# Nanobody mutations on the helical surface of a bacterial phasin domain-containing protein

The nanobody covered two helical stretches of a bacterial phasin domain-containing protein. One offered a methionine and a patch of small residues among polar and charged neighbours, while the other was rich in charged side chains.

Target sequence: MMMQSHEIFKQMFDCNKNVYMTFLGNMNAYQEQMEKMMNLYIDQAVGMPEETKKAAREWASMYKKGFEDFQKFMDNHYRKIGMFFQTKTQVP

Starting nanobody: QVQLQESGGGLVQPGGSLRLSCAASGFTFGSVFLSWVRQAPGEGREWVSSIHETFGDTWYADSVKGRFTIARDNVKNTLYLLMDSLKSDDTAVYYCAKAYQPRNPGSASYWGQGTQVTVSS

Predicted structure:
Amino acid sequence: MMMQSHEIFKQMFDCNKNVYMTFLGNMNAYQEQMEKMMNLYIDQAVGMPEETKKAAREWASMYKKGFEDFQKFMDNHYRKIGMFFQTKTQVP
Amino acid sequence: QVQLQESGGGLVQPGGSLRLSCAASGFTFGSVFLSWVRQAPGEGREWVSSIHETFGDTWYADSVKGRFTIARDNVKNTLYLLMDSLKSDDTAVYYCAKAYQPRNPGSASYWGQGTQVTVSS
Repeated sequence: MMMQSHEIFKQMFDCNKNVYMTFLGNMNAYQEQMEKMMNLYIDQAVGMPEETKKAAREWASMYKKGFEDFQKFMDNHYRKIGMFFQTKTQVP
Repeated sequence: QVQLQESGGGLVQPGGSLRLSCAASGFTFGSVFLSWVRQAPGEGREWVSSIHETFGDTWYADSVKGRFTIARDNVKNTLYLLMDSLKSDDTAVYYCAKAYQPRNPGSASYWGQGTQVTVSS
């Protein structure tokens, strides 16, 4: 049976989604490790003012929230596109 | 704080069925995998199954494919493993885990305490 153009695009989407999941998984693991390293550095820093420690932790929190918001945005788009192909798989 | 608590283990006969549950909470964001990993006495940990938290995609080890089913109830924050056609080789402590990749026990960042499953005639 010849594959329709719809089926080809669905396969490309599924492949792209798998790459995205792997990439985001690696990024999350990296972010978790970097957060741990930064907290250890701040906790061990001799002579660092408490105001400076607070500012560094706030900056890290803002960066992490931005990354989380990006992930939620991208996850939502992949979910919506996936639902489109699920609905369209019955239409030749 | 991530917390994982398994339940539902027990003693069953070969060919029997069992449903494991894992109460999961405290995740900071949703691009993670929930996994079942088992460890038989005197052996290393063996990955069993994974599900993607957001997308619901599932993966199974070849040894359990067709017999086990992983499922997620987002309302109850509960991960399930439905085990059918159980064999003596399935005897192990079953752990649920939070991981950043499917298939790889080494990618797990948090583990539960485990629940014992024993398949014996």

Nothing was measured in a laboratory; the structures and the effect of each mutation were computational predictions. Residues are numbered sequentially along each chain, without an antibody numbering scheme.

At the start, the binder's CDR1 loop reached target Asn28 and Asp75, CDR2 gathered around target Met21, and CDR3 lay along target Thr22 to Glu32.

## Methionine in place of His52

The first mutant had methionine in place of His52, a CDR2 residue resting on target Met21. Predicted affinity decreased sharply, and the starting design was retained. No reliable binding arrangement emerged, suggesting that a flexible hydrophobic chain could not stand in for the polar ring.

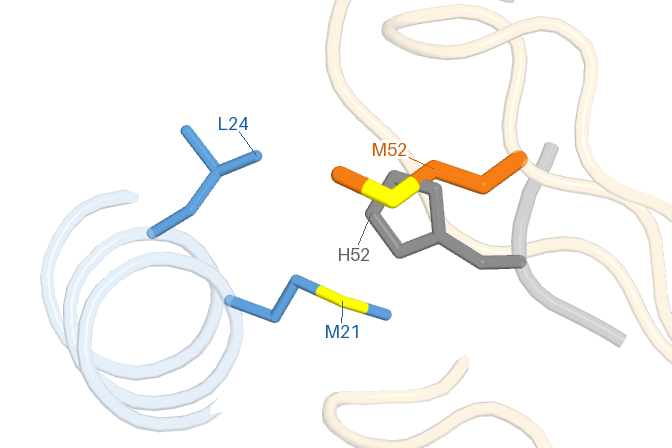
Methionine in place of His52 near target Met21 and Leu24, with the old side chain gray, the new one orange and target residues blue. Throughout, dashed lines are the polar contacts of just the one model drawn; the text counts only contacts that most of the models share.

## Threonine in place of Ser31

Threonine was tried in place of CDR1 Ser31, which hydrogen-bonded to target Asp75 and, through its backbone, to target Asn28. Predicted affinity decreased. The binder's placement became uncertain, so crowding by the added methyl group was only a possible explanation.

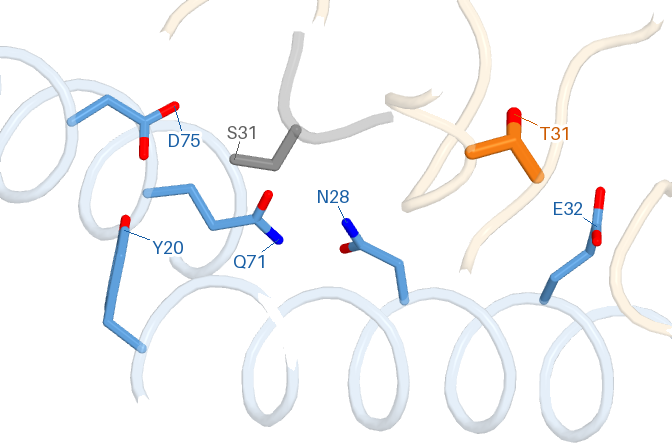
Threonine in place of Ser31, overlaid on the earlier pose near target Asn28, Gln71 and Asp75.

## Isoleucine in place of Phe55, asparagine in place of Ser109

This mutant combined isoleucine in place of Phe55 with asparagine in place of Ser109. In CDR2, Phe55 had contacted target Lys17, Tyr20, Met21, Asp75 and Tyr78; in CDR3, Ser109 had grazed target Glu32. Predicted affinity increased, and both mutations were carried forward.

Ile55 kept all of Phe55's neighbours except Lys17, and the longer Asn109 hydrogen-bonded to Glu32. Binder Phe33 and Asp57 gained packing against target Met21 and Lys17, respectively, while Ser31 lost its backbone bond. Either mutation could have supplied the benefit.

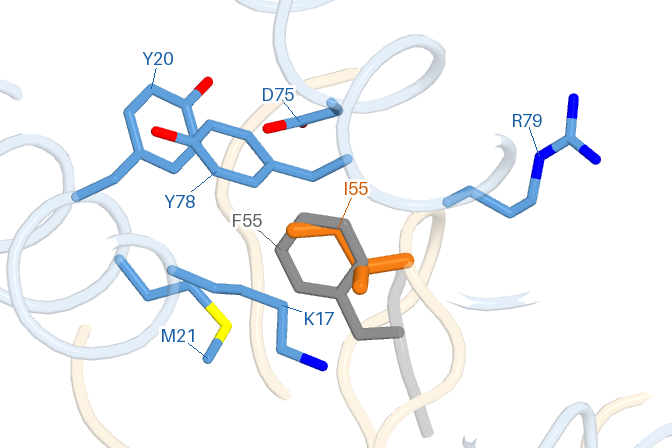
Isoleucine in place of Phe55 among target Lys17, Tyr20, Met21, Asp75 and Tyr78.

## Alanine in place of Thr58

Alanine was put in place of Thr58, a CDR2 residue without persistent target contact. Predicted affinity was essentially unchanged, and threonine stayed. Alanine made no lasting contact either, consistent with a position outside the interface.

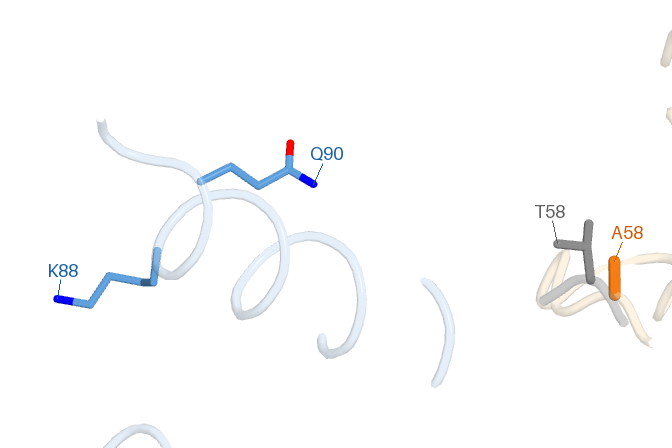
Alanine in place of Thr58, shown with target Lys88 and Gln90.

## Lysine in place of His52

Lysine in place of His52 exchanged the ring against target Met21 for a long, positive side chain. The result was a decrease in predicted affinity. Lys52 formed a salt bridge with target Asp75, which binder Thr54 also hydrogen-bonded. Lost packing may have outweighed these gains: position 52 left Met21, and binder Phe29 and Asp57 no longer lay against target Lys72 and Lys17.

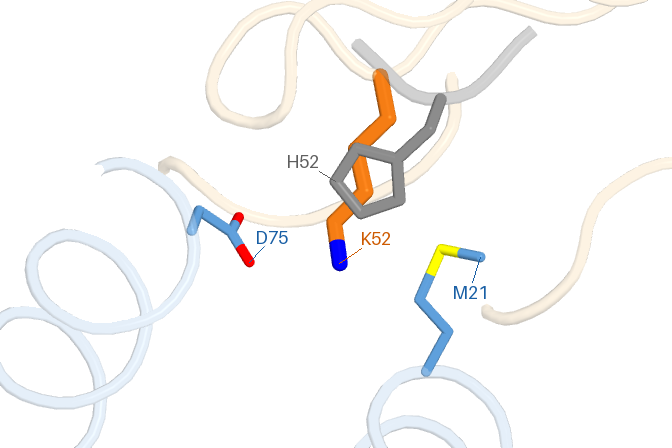
Lysine in place of His52 beside target Met21 and Asp75.

## Tyrosine in place of Phe29

Tyrosine in place of Phe29 added a hydroxyl to a CDR1 ring that leaned on target Lys72. Predicted affinity increased, making this the best design so far.

Tyr29 lay against target Gln71, Lys72 and Asp75 and hydrogen-bonded to Asp75, which probably anchored the ring. Binder His52 also reached Asp75, although Ser31 lost its bond there, and Ile55 and Asp57 lost packing against target Tyr20 and Lys17.

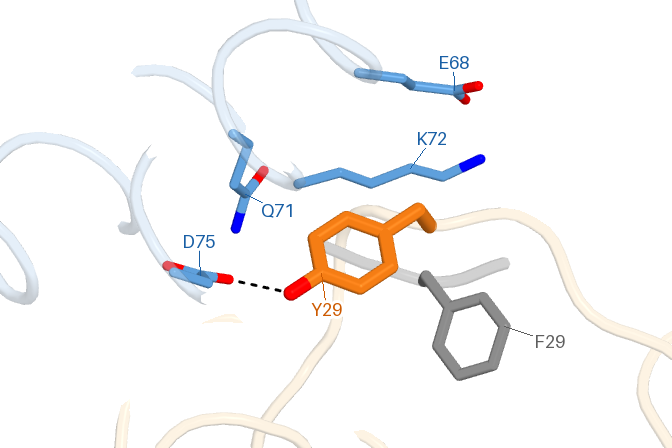
Tyrosine in place of Phe29 alongside target Glu68, Gln71, Lys72 and Asp75.

## Aspartate in place of Gly30

Aspartate was introduced in place of CDR1 Gly30, whose backbone hydrogen-bonded to target Gln71. A large decrease in predicted affinity followed. The new carboxylate sat near target Glu68, suggesting repulsion, and the loop may have missed glycine's flexibility. Binder Phe33 and Tyr100 also lost contact with target Met21 and Gly25, respectively.

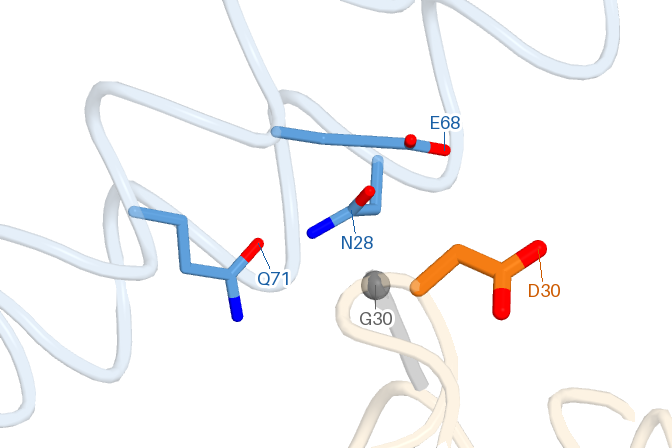
Aspartate in place of Gly30 with target Asn28, Glu68 and Gln71.

## Serine in place of Thr54

Serine in place of Thr54 removed a methyl group from a CDR2 residue touching target Asp75 and Asn76. Predicted affinity decreased. Ser54 reached only Asp75, so the methyl probably supplied useful packing.

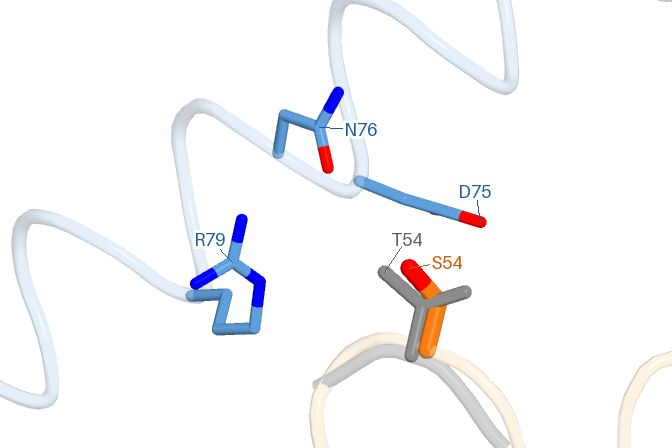
Serine in place of Thr54 near target Asp75, Asn76 and Arg79.

## Glycine in place of Tyr100

Glycine was tried in place of CDR3 Tyr100, which covered target Gly25, Asn28, Ala29 and Glu32 and hydrogen-bonded to Glu32. Predicted affinity decreased steeply. Gly100 only brushed Gly25. The target's small glycine and alanine likely left a shallow hollow that needed a broad side chain to fill it.

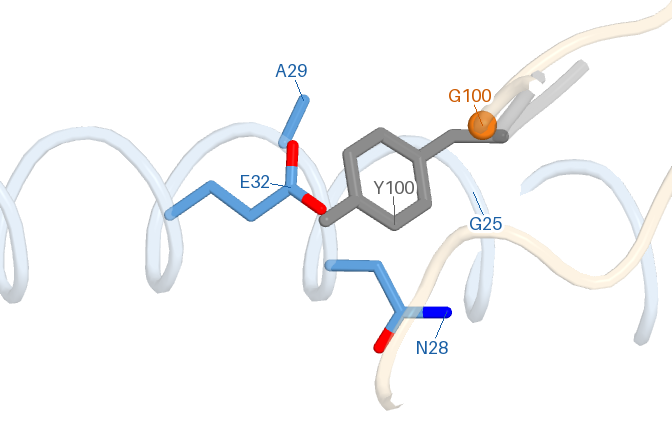
Glycine in place of Tyr100 opposite target Gly25, Asn28, Ala29 and Glu32.

## Aspartate in place of Gly30, serine in place of Asn109

Aspartate in place of Gly30 was next paired with serine in place of Asn109. Gly30 had its backbone bond to target Gln71, while Asn109 by now only skimmed target Glu32. Predicted affinity decreased, though less than with aspartate alone.

Here Asp30 rested on target Asn28, Ser109 had no stable contact, and binder Tyr100 lost packing against Glu32. Both Asp30 mutants lacked the Gln71 bond, a plausible shared cost.

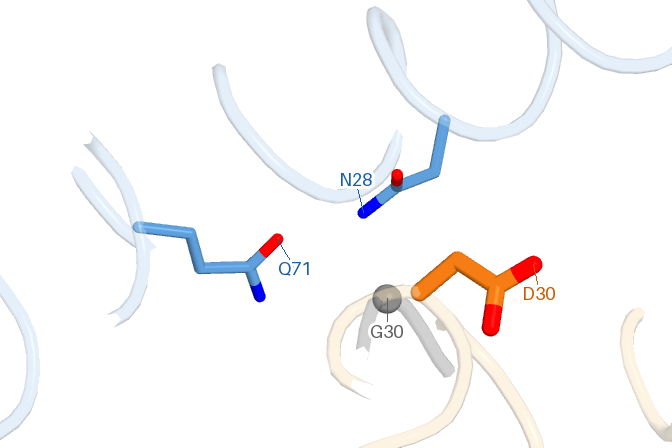
Aspartate in place of Gly30 with target Asn28 and Gln71.

## Phenylalanine in place of Tyr100

Phenylalanine in place of Tyr100 removed the hydroxyl from the ring that covered the target's Gly25 patch and hydrogen-bonded to its Glu32. Predicted affinity increased, and this became the best design so far.

Phe100 kept the packing against target Gly25, Asn28, Ala29 and Glu32, while binder Asn109 now touched and hydrogen-bonded to Glu32. The ring appeared to be what mattered, with asparagine taking over the polar role.

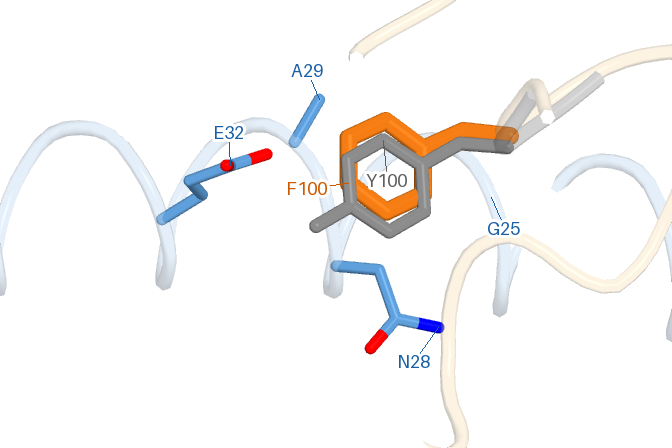
Phenylalanine in place of Tyr100 over target Gly25, Asn28, Ala29 and Glu32.

## Glutamate in place of Tyr29, tyrosine in place of Asp57

This mutant carried glutamate in place of Tyr29 and tyrosine in place of Asp57. Tyr29 had spanned target Glu68, Gln71, Lys72 and Asp75; Asp57, in CDR2, had touched target Met21 and formed a salt bridge with Lys17. Predicted affinity decreased greatly. No dependable complex was modelled, but both an acid near target acids and the loss of a salt bridge were plausible liabilities.

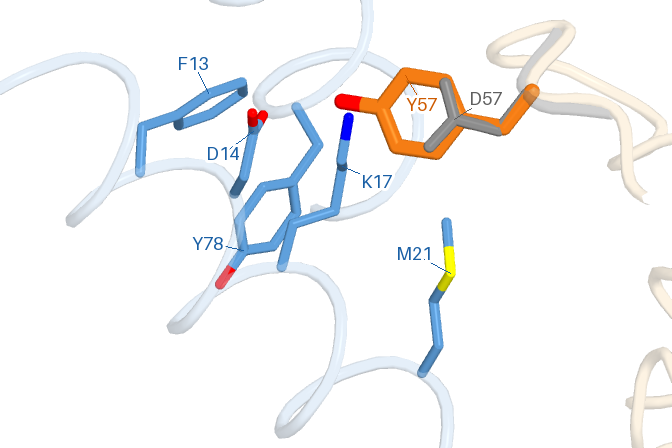
Tyrosine in place of Asp57, overlaid on the earlier pose near target Asp14, Lys17 and Met21.

## Valine in place of Ile55, aspartate in place of Phe100

Valine in place of Ile55 shortened the side chain against target Met21, Asp75 and Tyr78, while aspartate in place of Phe100 replaced the ring over target Gly25 and Ala29. Together they strongly decreased predicted affinity and left the binding mode unresolved. Removing the ring and adding negative charge near target Glu32 could explain this, but valine's share was unknown.

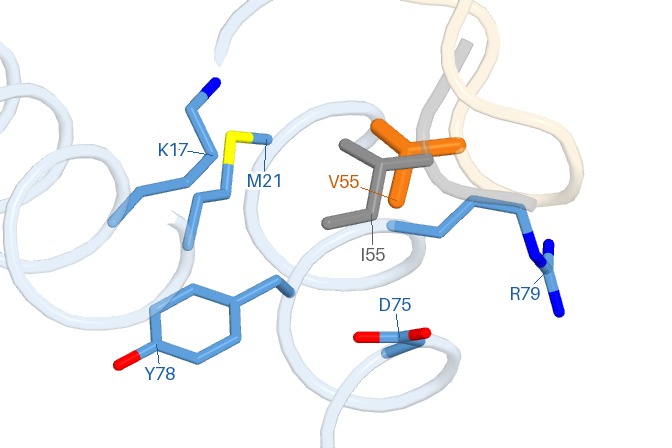
Valine in place of Ile55, overlaid on the earlier pose near target Met21, Asp75 and Tyr78.

## Asparagine in place of Ile55

Asparagine in place of Ile55 put a similarly sized polar group at the position contacting target Met21, Asp75 and Tyr78. Predicted affinity decreased sharply. Although the new contacts could not be established, the result suggested that the target's methionine and tyrosine favored a hydrophobic partner.

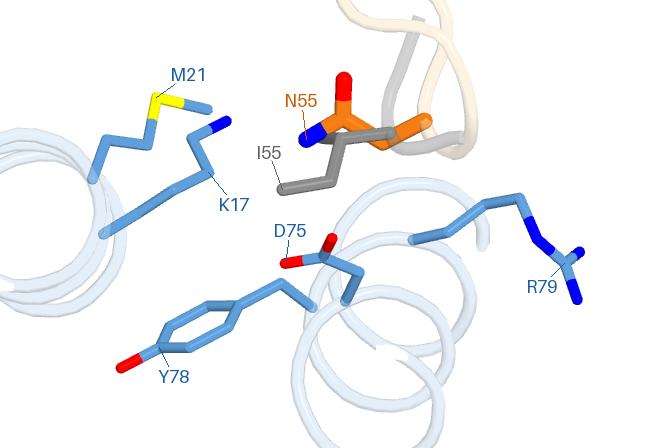
Asparagine in place of Ile55, superimposed on the earlier pose with target Met21, Asp75 and Tyr78.

## Proline in place of Tyr29, arginine in place of Asp57

Proline in place of Tyr29 and arginine in place of Asp57 changed the residues bonded to target Asp75 and Lys17, respectively. The decrease in predicted affinity was large, and the binder could not be placed reliably. Proline may have distorted CDR1, and arginine may have repelled Lys17; their effects were not separated.

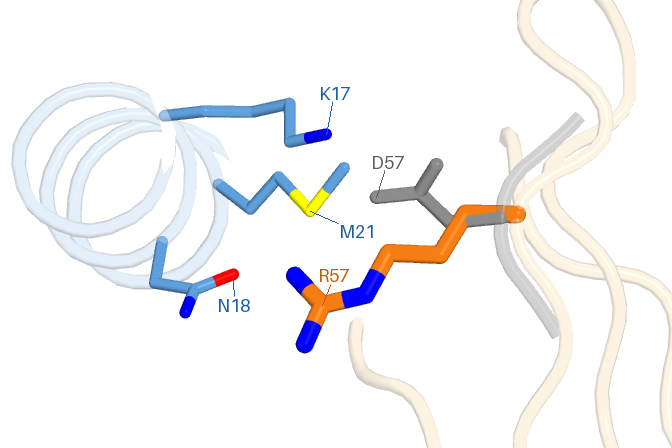
Arginine in place of Asp57, overlaid on the earlier pose near target Lys17, Asn18 and Met21.

## Isoleucine in place of Tyr29

Isoleucine was tried in place of Tyr29, which lay along target Glu68, Gln71, Lys72 and Asp75. Predicted affinity decreased greatly. Ile29 touched only Glu68, apparently lacking both the ring's reach and a donor for Asp75.

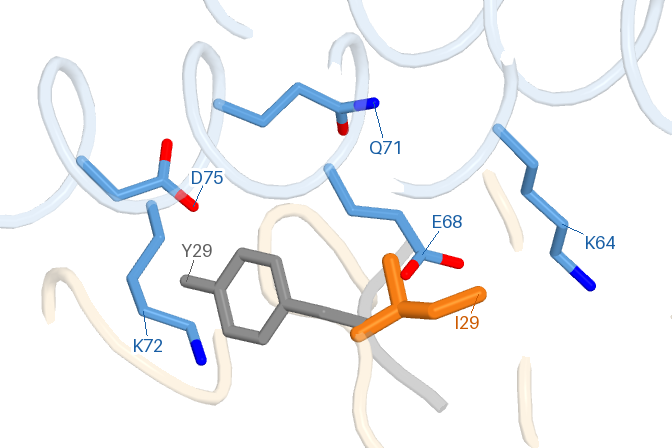
Isoleucine in place of Tyr29 with target Glu68, Gln71, Lys72 and Asp75.

## Histidine in place of Thr54, tyrosine in place of Gln101

Histidine in place of Thr54 accompanied tyrosine in place of Gln101. Thr54 had touched target Asp75 and Asn76, and CDR3 Gln101 had hydrogen-bonded to target Asn26 and the Thr22 backbone. The pair decreased predicted affinity.

His54 kept only Asp75. Tyr101 gave up Thr22 but lay on target Gly25 and Asn26, bonding to the latter's side chain and backbone. Binder Tyr29 and His52 both lost hold of Asp75, a likely cost that could not be assigned to either mutation.

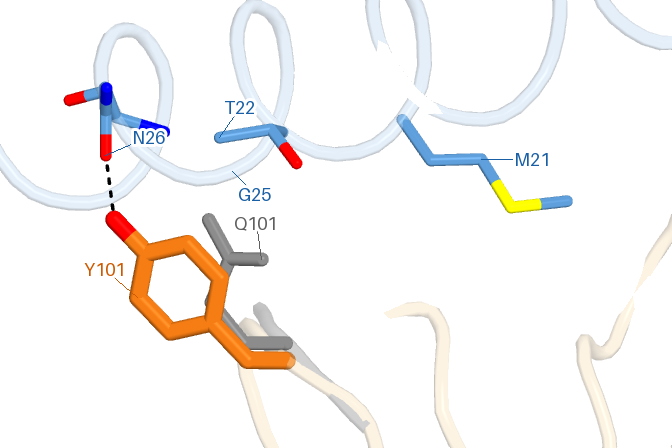
Tyrosine in place of Gln101 beside target Met21, Thr22, Gly25 and Asn26.

## Glutamine in place of Tyr29, tyrosine in place of Ile55

This mutant joined glutamine in place of Tyr29 with tyrosine in place of Ile55. Tyr29 had lain along target Glu68, Gln71, Lys72 and Asp75, hydrogen-bonding to the last, and Ile55 had rested against target Met21, Asp75 and Tyr78. Predicted affinity decreased steeply, and the modelled complex was too uncertain to show new contacts. Glutamine may have lacked the ring's broad packing surface, and tyrosine may have been too bulky or polar at position 55, but neither mutation was tested alone.

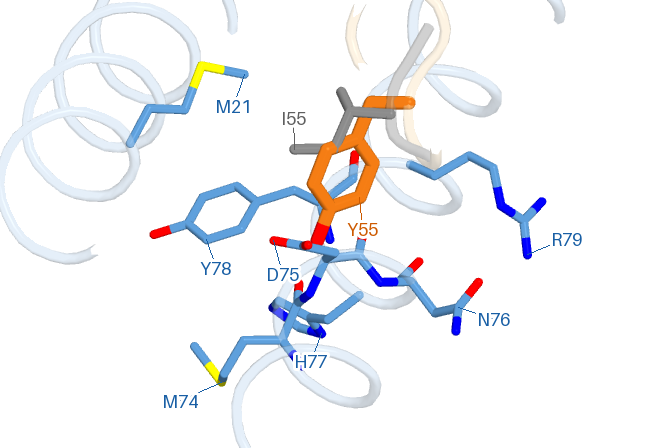
Tyrosine in place of Ile55, overlaid on the earlier pose near target Met21, Asp75, Tyr78 and Arg79.

## Tyrosine in place of Asn109

Tyrosine was put in place of Asn109, which touched and hydrogen-bonded to target Glu32. Predicted affinity decreased, so asparagine stayed. Tyr109 found no lasting partner. Binder Tyr29 shifted toward target Lys64, losing Gln71, Lys72 and its Asp75 bond, while binder Ser31 bonded to Gln71 and Asp75. The lost Glu32 bond probably contributed, but the contacts did not explain the CDR1 shift.

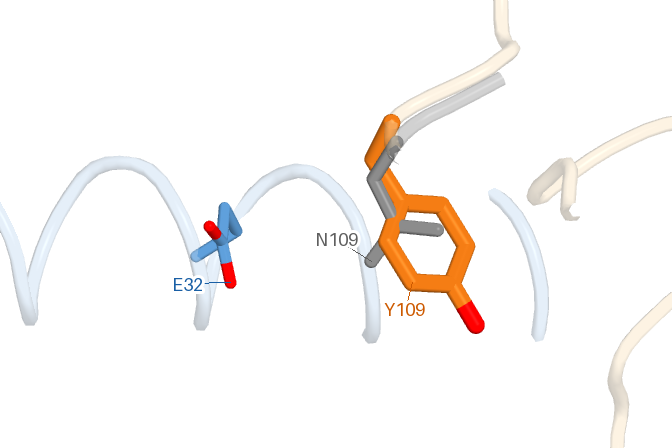
Tyrosine in place of Asn109, shown with target Glu32.

## The final design and what the target favored

The best design overall carried tyrosine in place of Phe29, isoleucine in place of Phe55, phenylalanine in place of Tyr100 and asparagine in place of Ser109. Its interface was confidently modelled, and its predicted affinity was far above that of the starting design.

Final sequence: QVQLQESGGGLVQPGGSLRLSCAASGFTYGSVFLSWVRQAPGEGREWVSSIHETIGDTWYADSVKGRFTIARDNVKNTLYLLMDSLKSDDTAVYYCAKAFQPRNPGSANYWGQGTQVTVSS

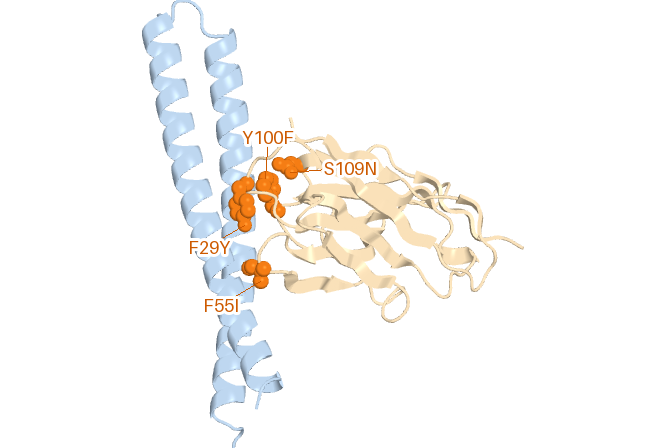
The whole final complex, with the target pale blue, the binder pale orange and side chains that differ from the start as orange spheres.

The predictions favored two aromatic anchors on the binder: tyrosine at position 29, lying along the charged helix and bonding to target Asp75, and phenylalanine at 100, covering target Gly25 and Ala29. Around target Met21, they favored histidine at binder position 52 and a hydrophobic residue such as isoleucine at 55, with Phe33 and Trp59 adding packing. Threonine suited position 54, and small residues suited 30 and 31.

The preferred design also paired binder Asp57 with target Lys17, Gln101 with target Thr22 and Asn26, and Asn109 with target Glu32, although positions 57 and 101 were never mutated alone. The predictions argued against removing either aromatic anchor, making position 55 polar, placing an acid at 30, or trading established packing for a new salt bridge at 52.